# Side-chain replacements in a minibinder against a Clostridium thioredoxin

The target is a Clostridium protein annotated as thiol-disulfide isomerase and thioredoxin.

Target sequence: MVKLNSLQEIEEYIKSNDISFLYFGNETCGVCTALLPKIIEILKRYPNIKMAYIEIDDVKLAMERYSIFTIPVILLYVEGKETIREARFISVNDVEEKLKRISTIYK

Starting minibinder sequence: SLYEMLRRIAERSKNPRRGLEHYREFLEGVREADIALEREFGEGKITRRQLKALKPREVRRQAIQFLVAIALQ

Predicted starting complex, target first:
């Protein structure tokens, strides 16, 4: 699992991948640590989606840049454009359904 | 043609009014990318070979963003 440690690394990751899945969390956040392994398992089924983890306390500037007001937050970027934003009540099933629909465009 | 195909996809989508808005955004995105690339060519920042290669790549990028918007309706 790739960890990004600066705004520049996040921007470059989005730019260099067709589909970037960004997970914003905190290692002391119970919801974040409970959700993360479920997300990793889902993404094994979608190898064309490139996942990265951001520890928000290590990249506090990302809060303003990406409008991160709670954690965890999932952002999906497709061709450099924010396409999915999940926060608060994140449904693993809803996330995977959307990933499946997007993944078929890149067949 | 690609444009005709995308327009029909918009018209047949779950929300045709929103789909056609996404189609208009696709057309605008292509036009804006074309203008920007021609400017870079005229400024000598890219070669004619690069211009010919980049234009279809930008159309593809815009088409993908359109298809994603439709898929997430």

All structures and binding effects described here are computed, and none has been measured.

## Round 1: Val68Ile

Val68, on the binder's third helix, rests against target residues Val78, Thr83, Ile102 and Ile105. Replacing it with isoleucine brings computed binding down, so the starting design remains the template, the best design so far. Ile68 no longer reaches Ile105, and binder residues Ile64 and Gln65 lose a contact and a hydrogen bond, respectively, with the target's Glu79. The extra methyl group probably crowds the site and shifts the helix.

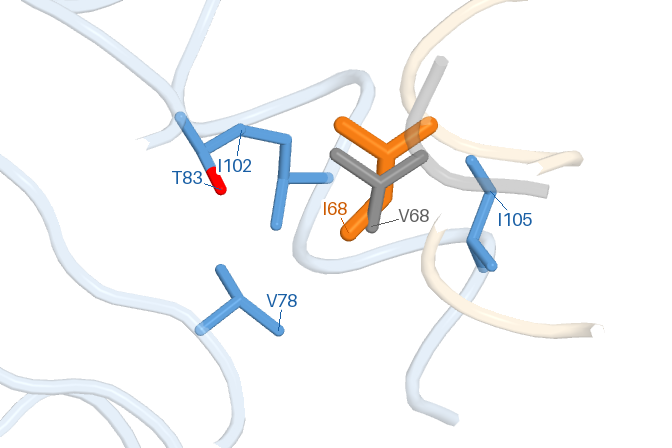
Val68Ile beside target Val78, Thr83, Ile102 and Ile105, with the old side chain gray, the new one orange and target residues blue. Dashes in these pictures mark polar contacts in a single prediction; the discussion ignores those that don't recur across predictions.

## Round 2: Asn15Asp and Arg61Lys

The binder's loop residue Asn15 has no lasting target contact, whereas Arg61, on the third helix, forms a salt bridge and a backbone hydrogen bond with target Glu79. With both replacements, computed binding goes up, and the pair enters the template. Asp15 also makes no lasting contact, while Lys61 leans on Glu79 without either polar bond. These contacts do not explain the gain, and neither replacement can be credited alone.

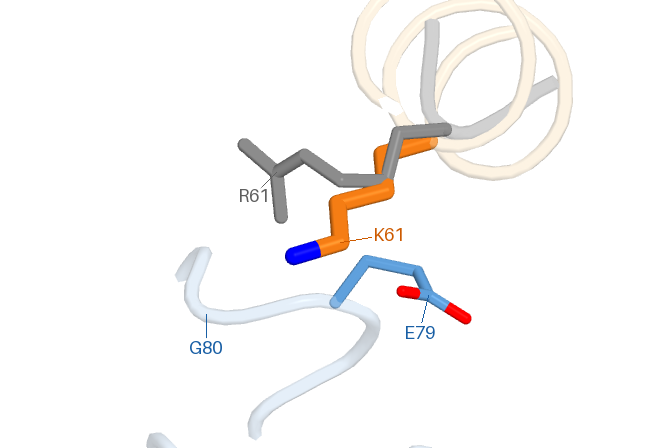
Arg61Lys near target Glu79 and Gly80.

## Round 3: Gln65Met and Leu67Ser

On the same helix, Gln65 touches target Glu79 and Lys81 and hydrogen-bonds to the Glu79 backbone, while Leu67 meets target Ile105. Computed binding goes down for this pair, which is discarded. Met65 adds contact with Val78 but cannot make the hydrogen bond, and Ser67 still meets Ile105. Binder Leu72 gains target Thr83, while binder Ile64 leaves Glu79. Either the missing bond or the smaller nonpolar surface at 67 could be responsible.

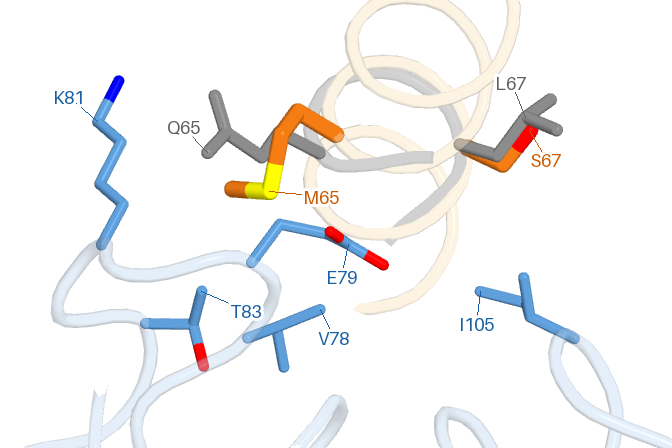
Gln65Met and Leu67Ser with target Val78, Glu79, Lys81, Thr83 and Ile105.

## Round 4: Ile64Tyr and Leu72Trp

Binder Ile64 lies against target Glu79 and Tyr106, and binder Leu72 against target Lys98 and Ile102. Making both aromatic sends computed binding far down, and the template stands. The variant cannot be placed reliably on the target. One or both rings may be too bulky for the space available.

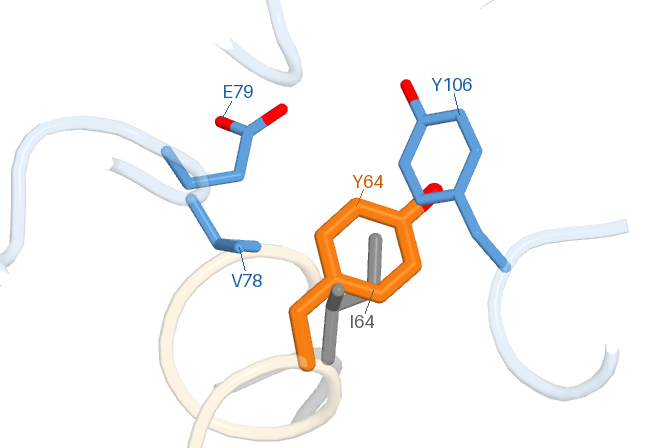
Ile64Tyr near target Val78, Glu79 and Tyr106.

## Round 5: Val68Ala

Alanine replaces the binder valine that contacts target Val78, Thr83, Ile102 and Ile105. Computed binding goes up, and Ala68 joins the template. It only grazes those four residues, but binder Ala71 now reaches target Arg101, and binder Leu72 reaches Thr83. A small side chain here seems to let the helix settle closer, consistent with the loss seen for isoleucine.

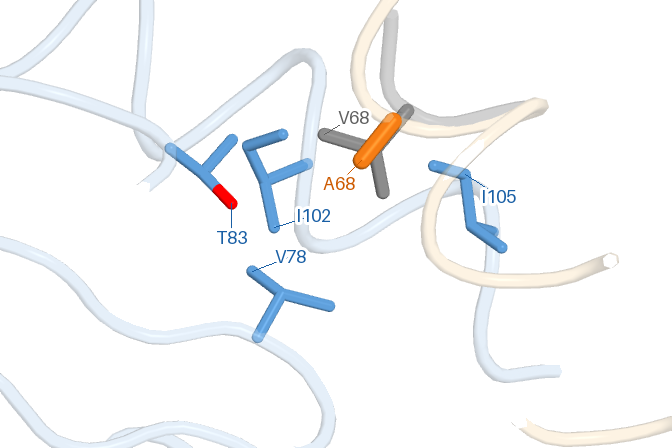
Val68Ala facing target Val78, Thr83, Ile102 and Ile105.

## Round 6: Ile64Trp

Binder Ile64, which touches target Glu79 and Tyr106, becomes tryptophan. The result is a steep drop in computed binding, and isoleucine stays. Trp64 keeps both partners and adds Ile105, while binder Ala68 and Ala71 gain target Val78 and Ile105, respectively. However, binder Leu67 loses Ile105, and binder Arg60 loses a salt bridge to Glu79. The ring probably displaces its neighbors, so the added contacts bring no net benefit.

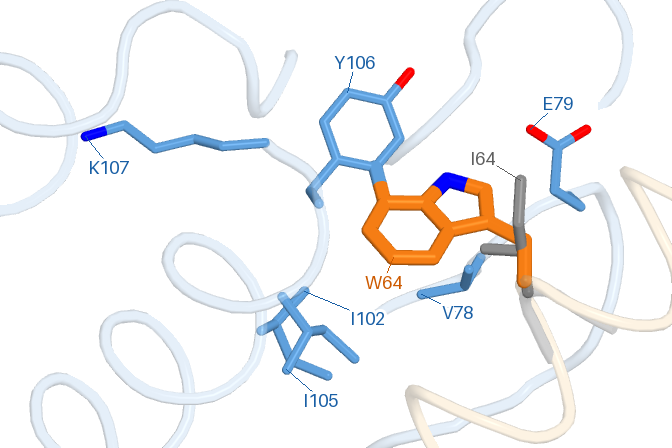
Ile64Trp among target Val78, Glu79, Ile102, Ile105, Tyr106 and Lys107.

## Round 7: Arg60Phe

Phenylalanine replaces Arg60, the third-helix residue that forms a salt bridge with target Glu79 in the template. Computed binding goes down sharply, so arginine is retained. Phe60 hardly reaches Glu79. A nonpolar ring is likely a poor neighbor for a carboxylate, which it can neither neutralize nor engage in a conventional hydrogen bond.

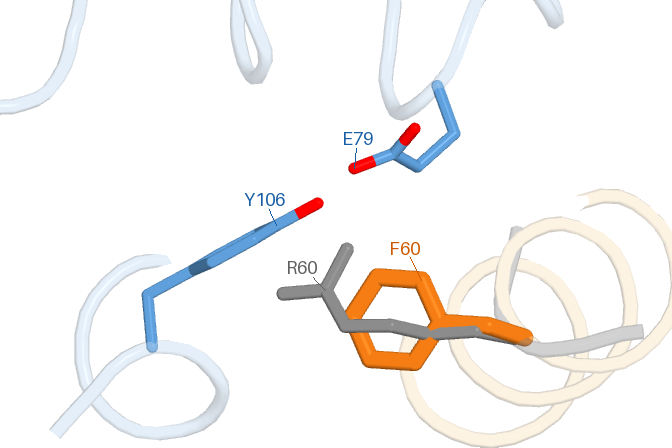
Arg60Phe near target Glu79 and Tyr106.

## Round 8: Leu67Ser

Binder Leu67, which covers target Ile105, becomes serine, this time alone. A large fall in computed binding follows, leaving the template unchanged. Ser67 only brushes Ile105, and the salt bridge from binder Arg60 to target Glu79 disappears. Serine is presumably too short to shield the isoleucine, and it also favors helices less than leucine does.

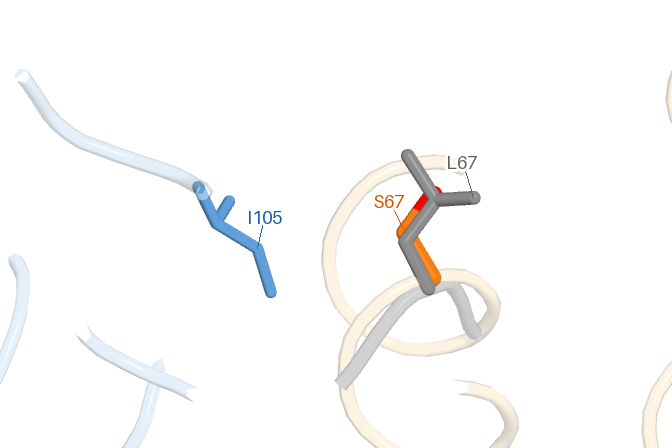
Leu67Ser opposite target Ile105.

## Round 9: Leu72Ile

Near the end of the third helix, Leu72 now contacts target Thr83, Ile84, Lys98 and Ile102. With isoleucine there, computed binding goes up, and this variant becomes the template. Ile72 keeps all those partners except Ile84, and binder Ala68 settles against target Val78. The earlier branch point may fit this site better. The gain comes despite losing the Arg60 salt bridge, so that bond appears dispensable and may not fully explain round 7.

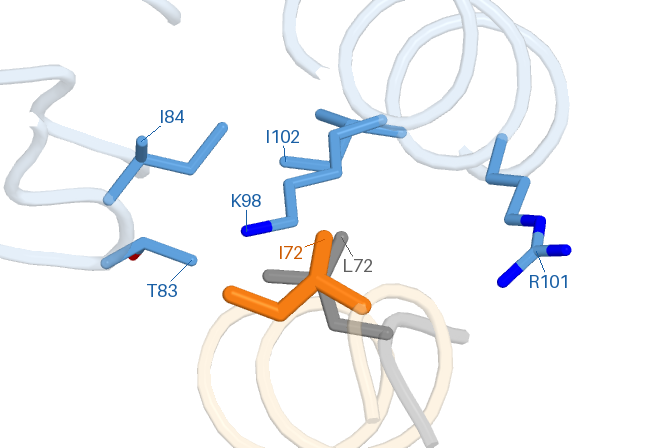
Leu72Ile with target Thr83, Ile84, Lys98, Arg101 and Ile102.

## Round 10: Leu67Lys

Lysine takes the place of binder Leu67, the partner of target Ile105. Computed binding goes far down, and leucine is kept. No dependable bound arrangement emerges. A charge beside a nonpolar patch may be costly in this template, though there are no modelled contacts to confirm it.

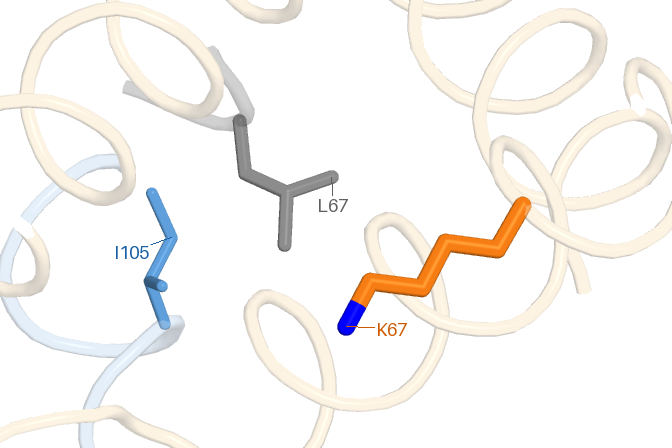
Leu67Lys near target Ile105, with the variant overlaid on the earlier design's pose.

## Round 11: Lys14Arg

The binder's loop residue Lys14 lies close to the like-charged target Arg101. Exchanging it for arginine leaves computed binding essentially level, and the template keeps lysine. Arg14 is also near Arg101, so any repulsion presumably persists.

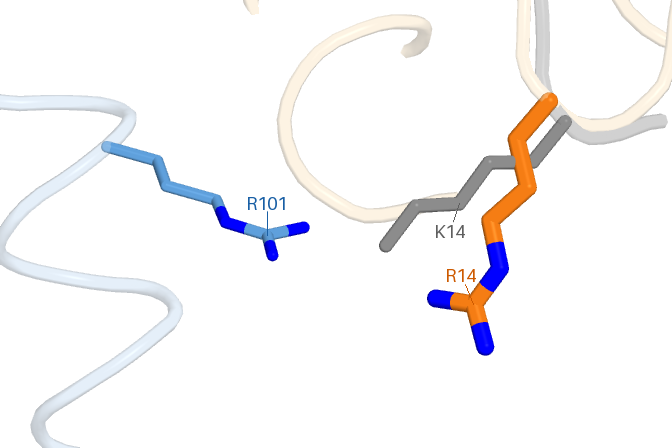
Lys14Arg near target Arg101.

## Round 12: Gln73Tyr

The binder's last residue, Gln73, which makes only glancing contact with target Arg101, becomes tyrosine. Computed binding goes down, and the replacement is dropped. Tyr73 forms a hydrogen bond to Arg101 involving the backbone, and binder Lys14 is no longer near that arginine. Both changes look favorable, so the contacts leave the loss unexplained.

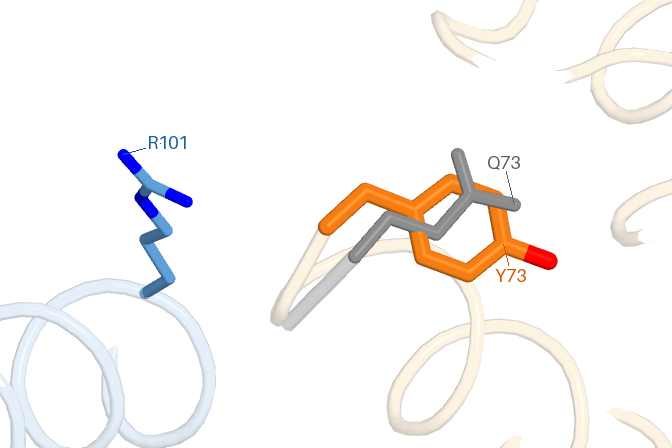
Gln73Tyr beside target Arg101.

## Round 13: Lys61Ser

Serine replaces binder Lys61, which leans on target Glu79. Computed binding holds about steady, and the template is unchanged. Ser61 preserves the contact and adds a hydrogen bond to Glu79. A small polar group can apparently stand in for the positive charge.

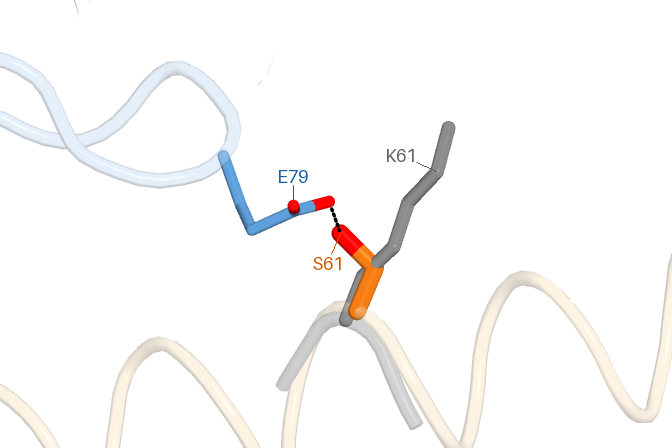
Lys61Ser beside target Glu79.

## Round 14: Lys61Met

The same lysine, lying against target Glu79, becomes methionine. Here computed binding goes down steeply, so lysine stays. The prediction yields no trustworthy placement of the binder. Methionine approaches lysine in length but lacks the hydrogen-bond donor that lysine, serine and arginine share, suggesting that polarity matters more than size here.

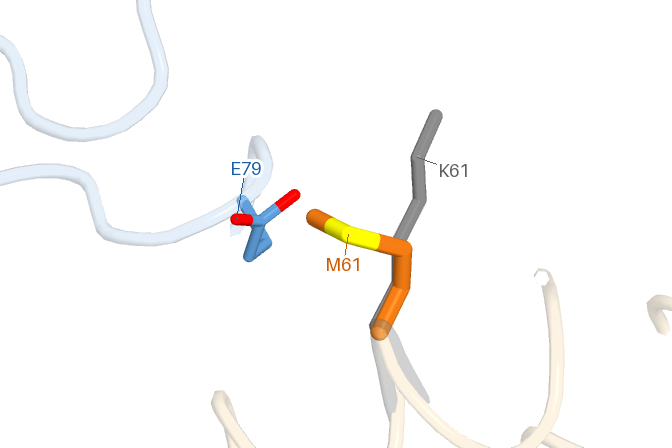
Lys61Met near target Glu79, with the variant superimposed on the earlier design's pose.

## Round 15: Ala68Val

Binder Ala68, now in contact with target Val78 and Ile102, reverts to valine. Computed binding goes down by a wide margin, and alanine is retained. Val68 touches Thr83 and Ile105 as well, yet the extra contacts do not help. As in the earlier rounds at this position, a branched side chain seems to prop the helix away from the target.

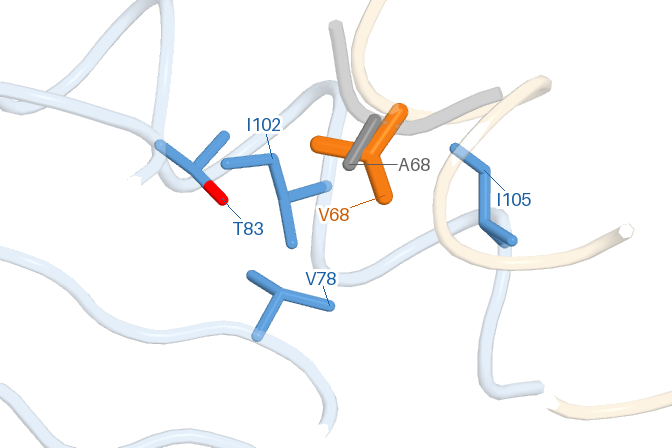
Ala68Val facing target Val78, Thr83, Ile102 and Ile105.

## Round 16: Lys61Arg and Leu67Lys

Binder Lys61, against target Glu79, becomes arginine, and binder Leu67, against target Ile105, becomes lysine. Computed binding scarcely moves, and neither replacement is adopted. Arg61 touches Glu79 and hydrogen-bonds to its backbone, while Lys67 lies along Ile105, presumably through its hydrocarbon stem. Since Leu67Lys alone causes a large predicted loss, Arg61 appears to compensate, perhaps by anchoring the helix.

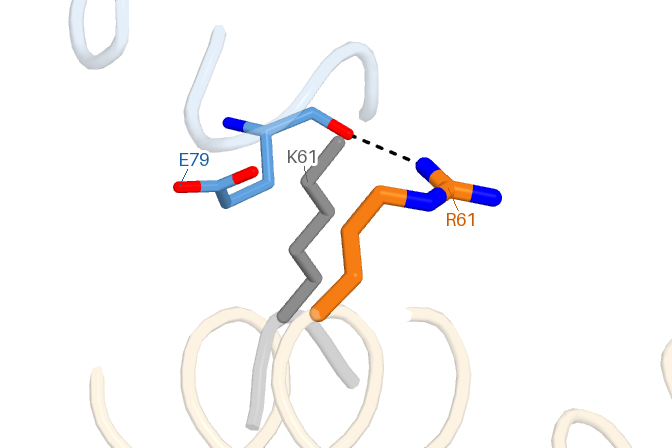
Lys61Arg beside target Glu79.

## The final design

The best design is the template from round 9, carrying Asn15Asp, Arg61Lys, Val68Ala and Leu72Ile. Its computed binding is far above that of the start, and its interface is predicted with confidence.

Final minibinder sequence: SLYEMLRRIAERSKDPRRGLEHYREFLEGVREADIALEREFGEGKITRRQLKALKPREVRKQAIQFLAAIAIQ

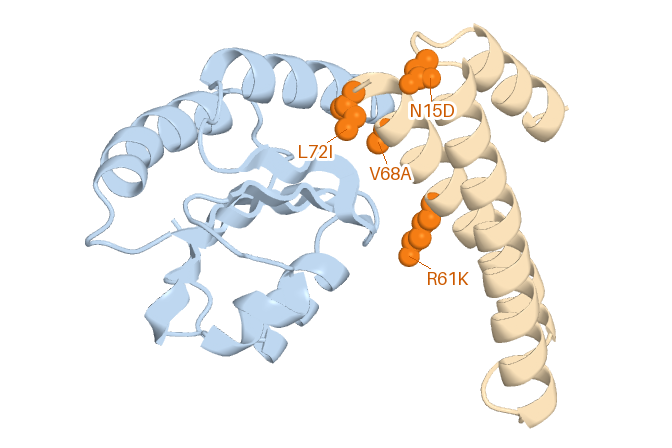
The final complex, with the target pale blue, the binder pale orange and side chains that differ from the start as orange spheres.

## What the target wants from a binder

The predictions favor a helix seated closely against the largely nonpolar surface of target Val78, Thr83, Ile102, Ile105 and Tyr106. Along that helix they favor isoleucine at 64, leucine at 67 over Ile105, a small alanine at 68, and isoleucine at 72 against Thr83, Lys98 and Ile102.

Around target Glu79, the predictions prefer polar binder residues: arginine at 60, lysine or serine at 61, and probably glutamine at 65, which bonds to the Glu79 backbone. The final model also has a hydrogen bond from the backbone of binder Ala71 to target Arg101 and a salt bridge from binder Glu25 to target Lys81, although neither binder position is varied.

The predictions disfavor branched residues at 68, bulky rings at 64, phenylalanine at 60, methionine at 61 and tyrosine at 73. They also disfavor serine at 67, and lysine there unless arginine occupies 61. Overall, computed binding appears to depend more on a close fit of the whole helix than on added contacts from any one side chain.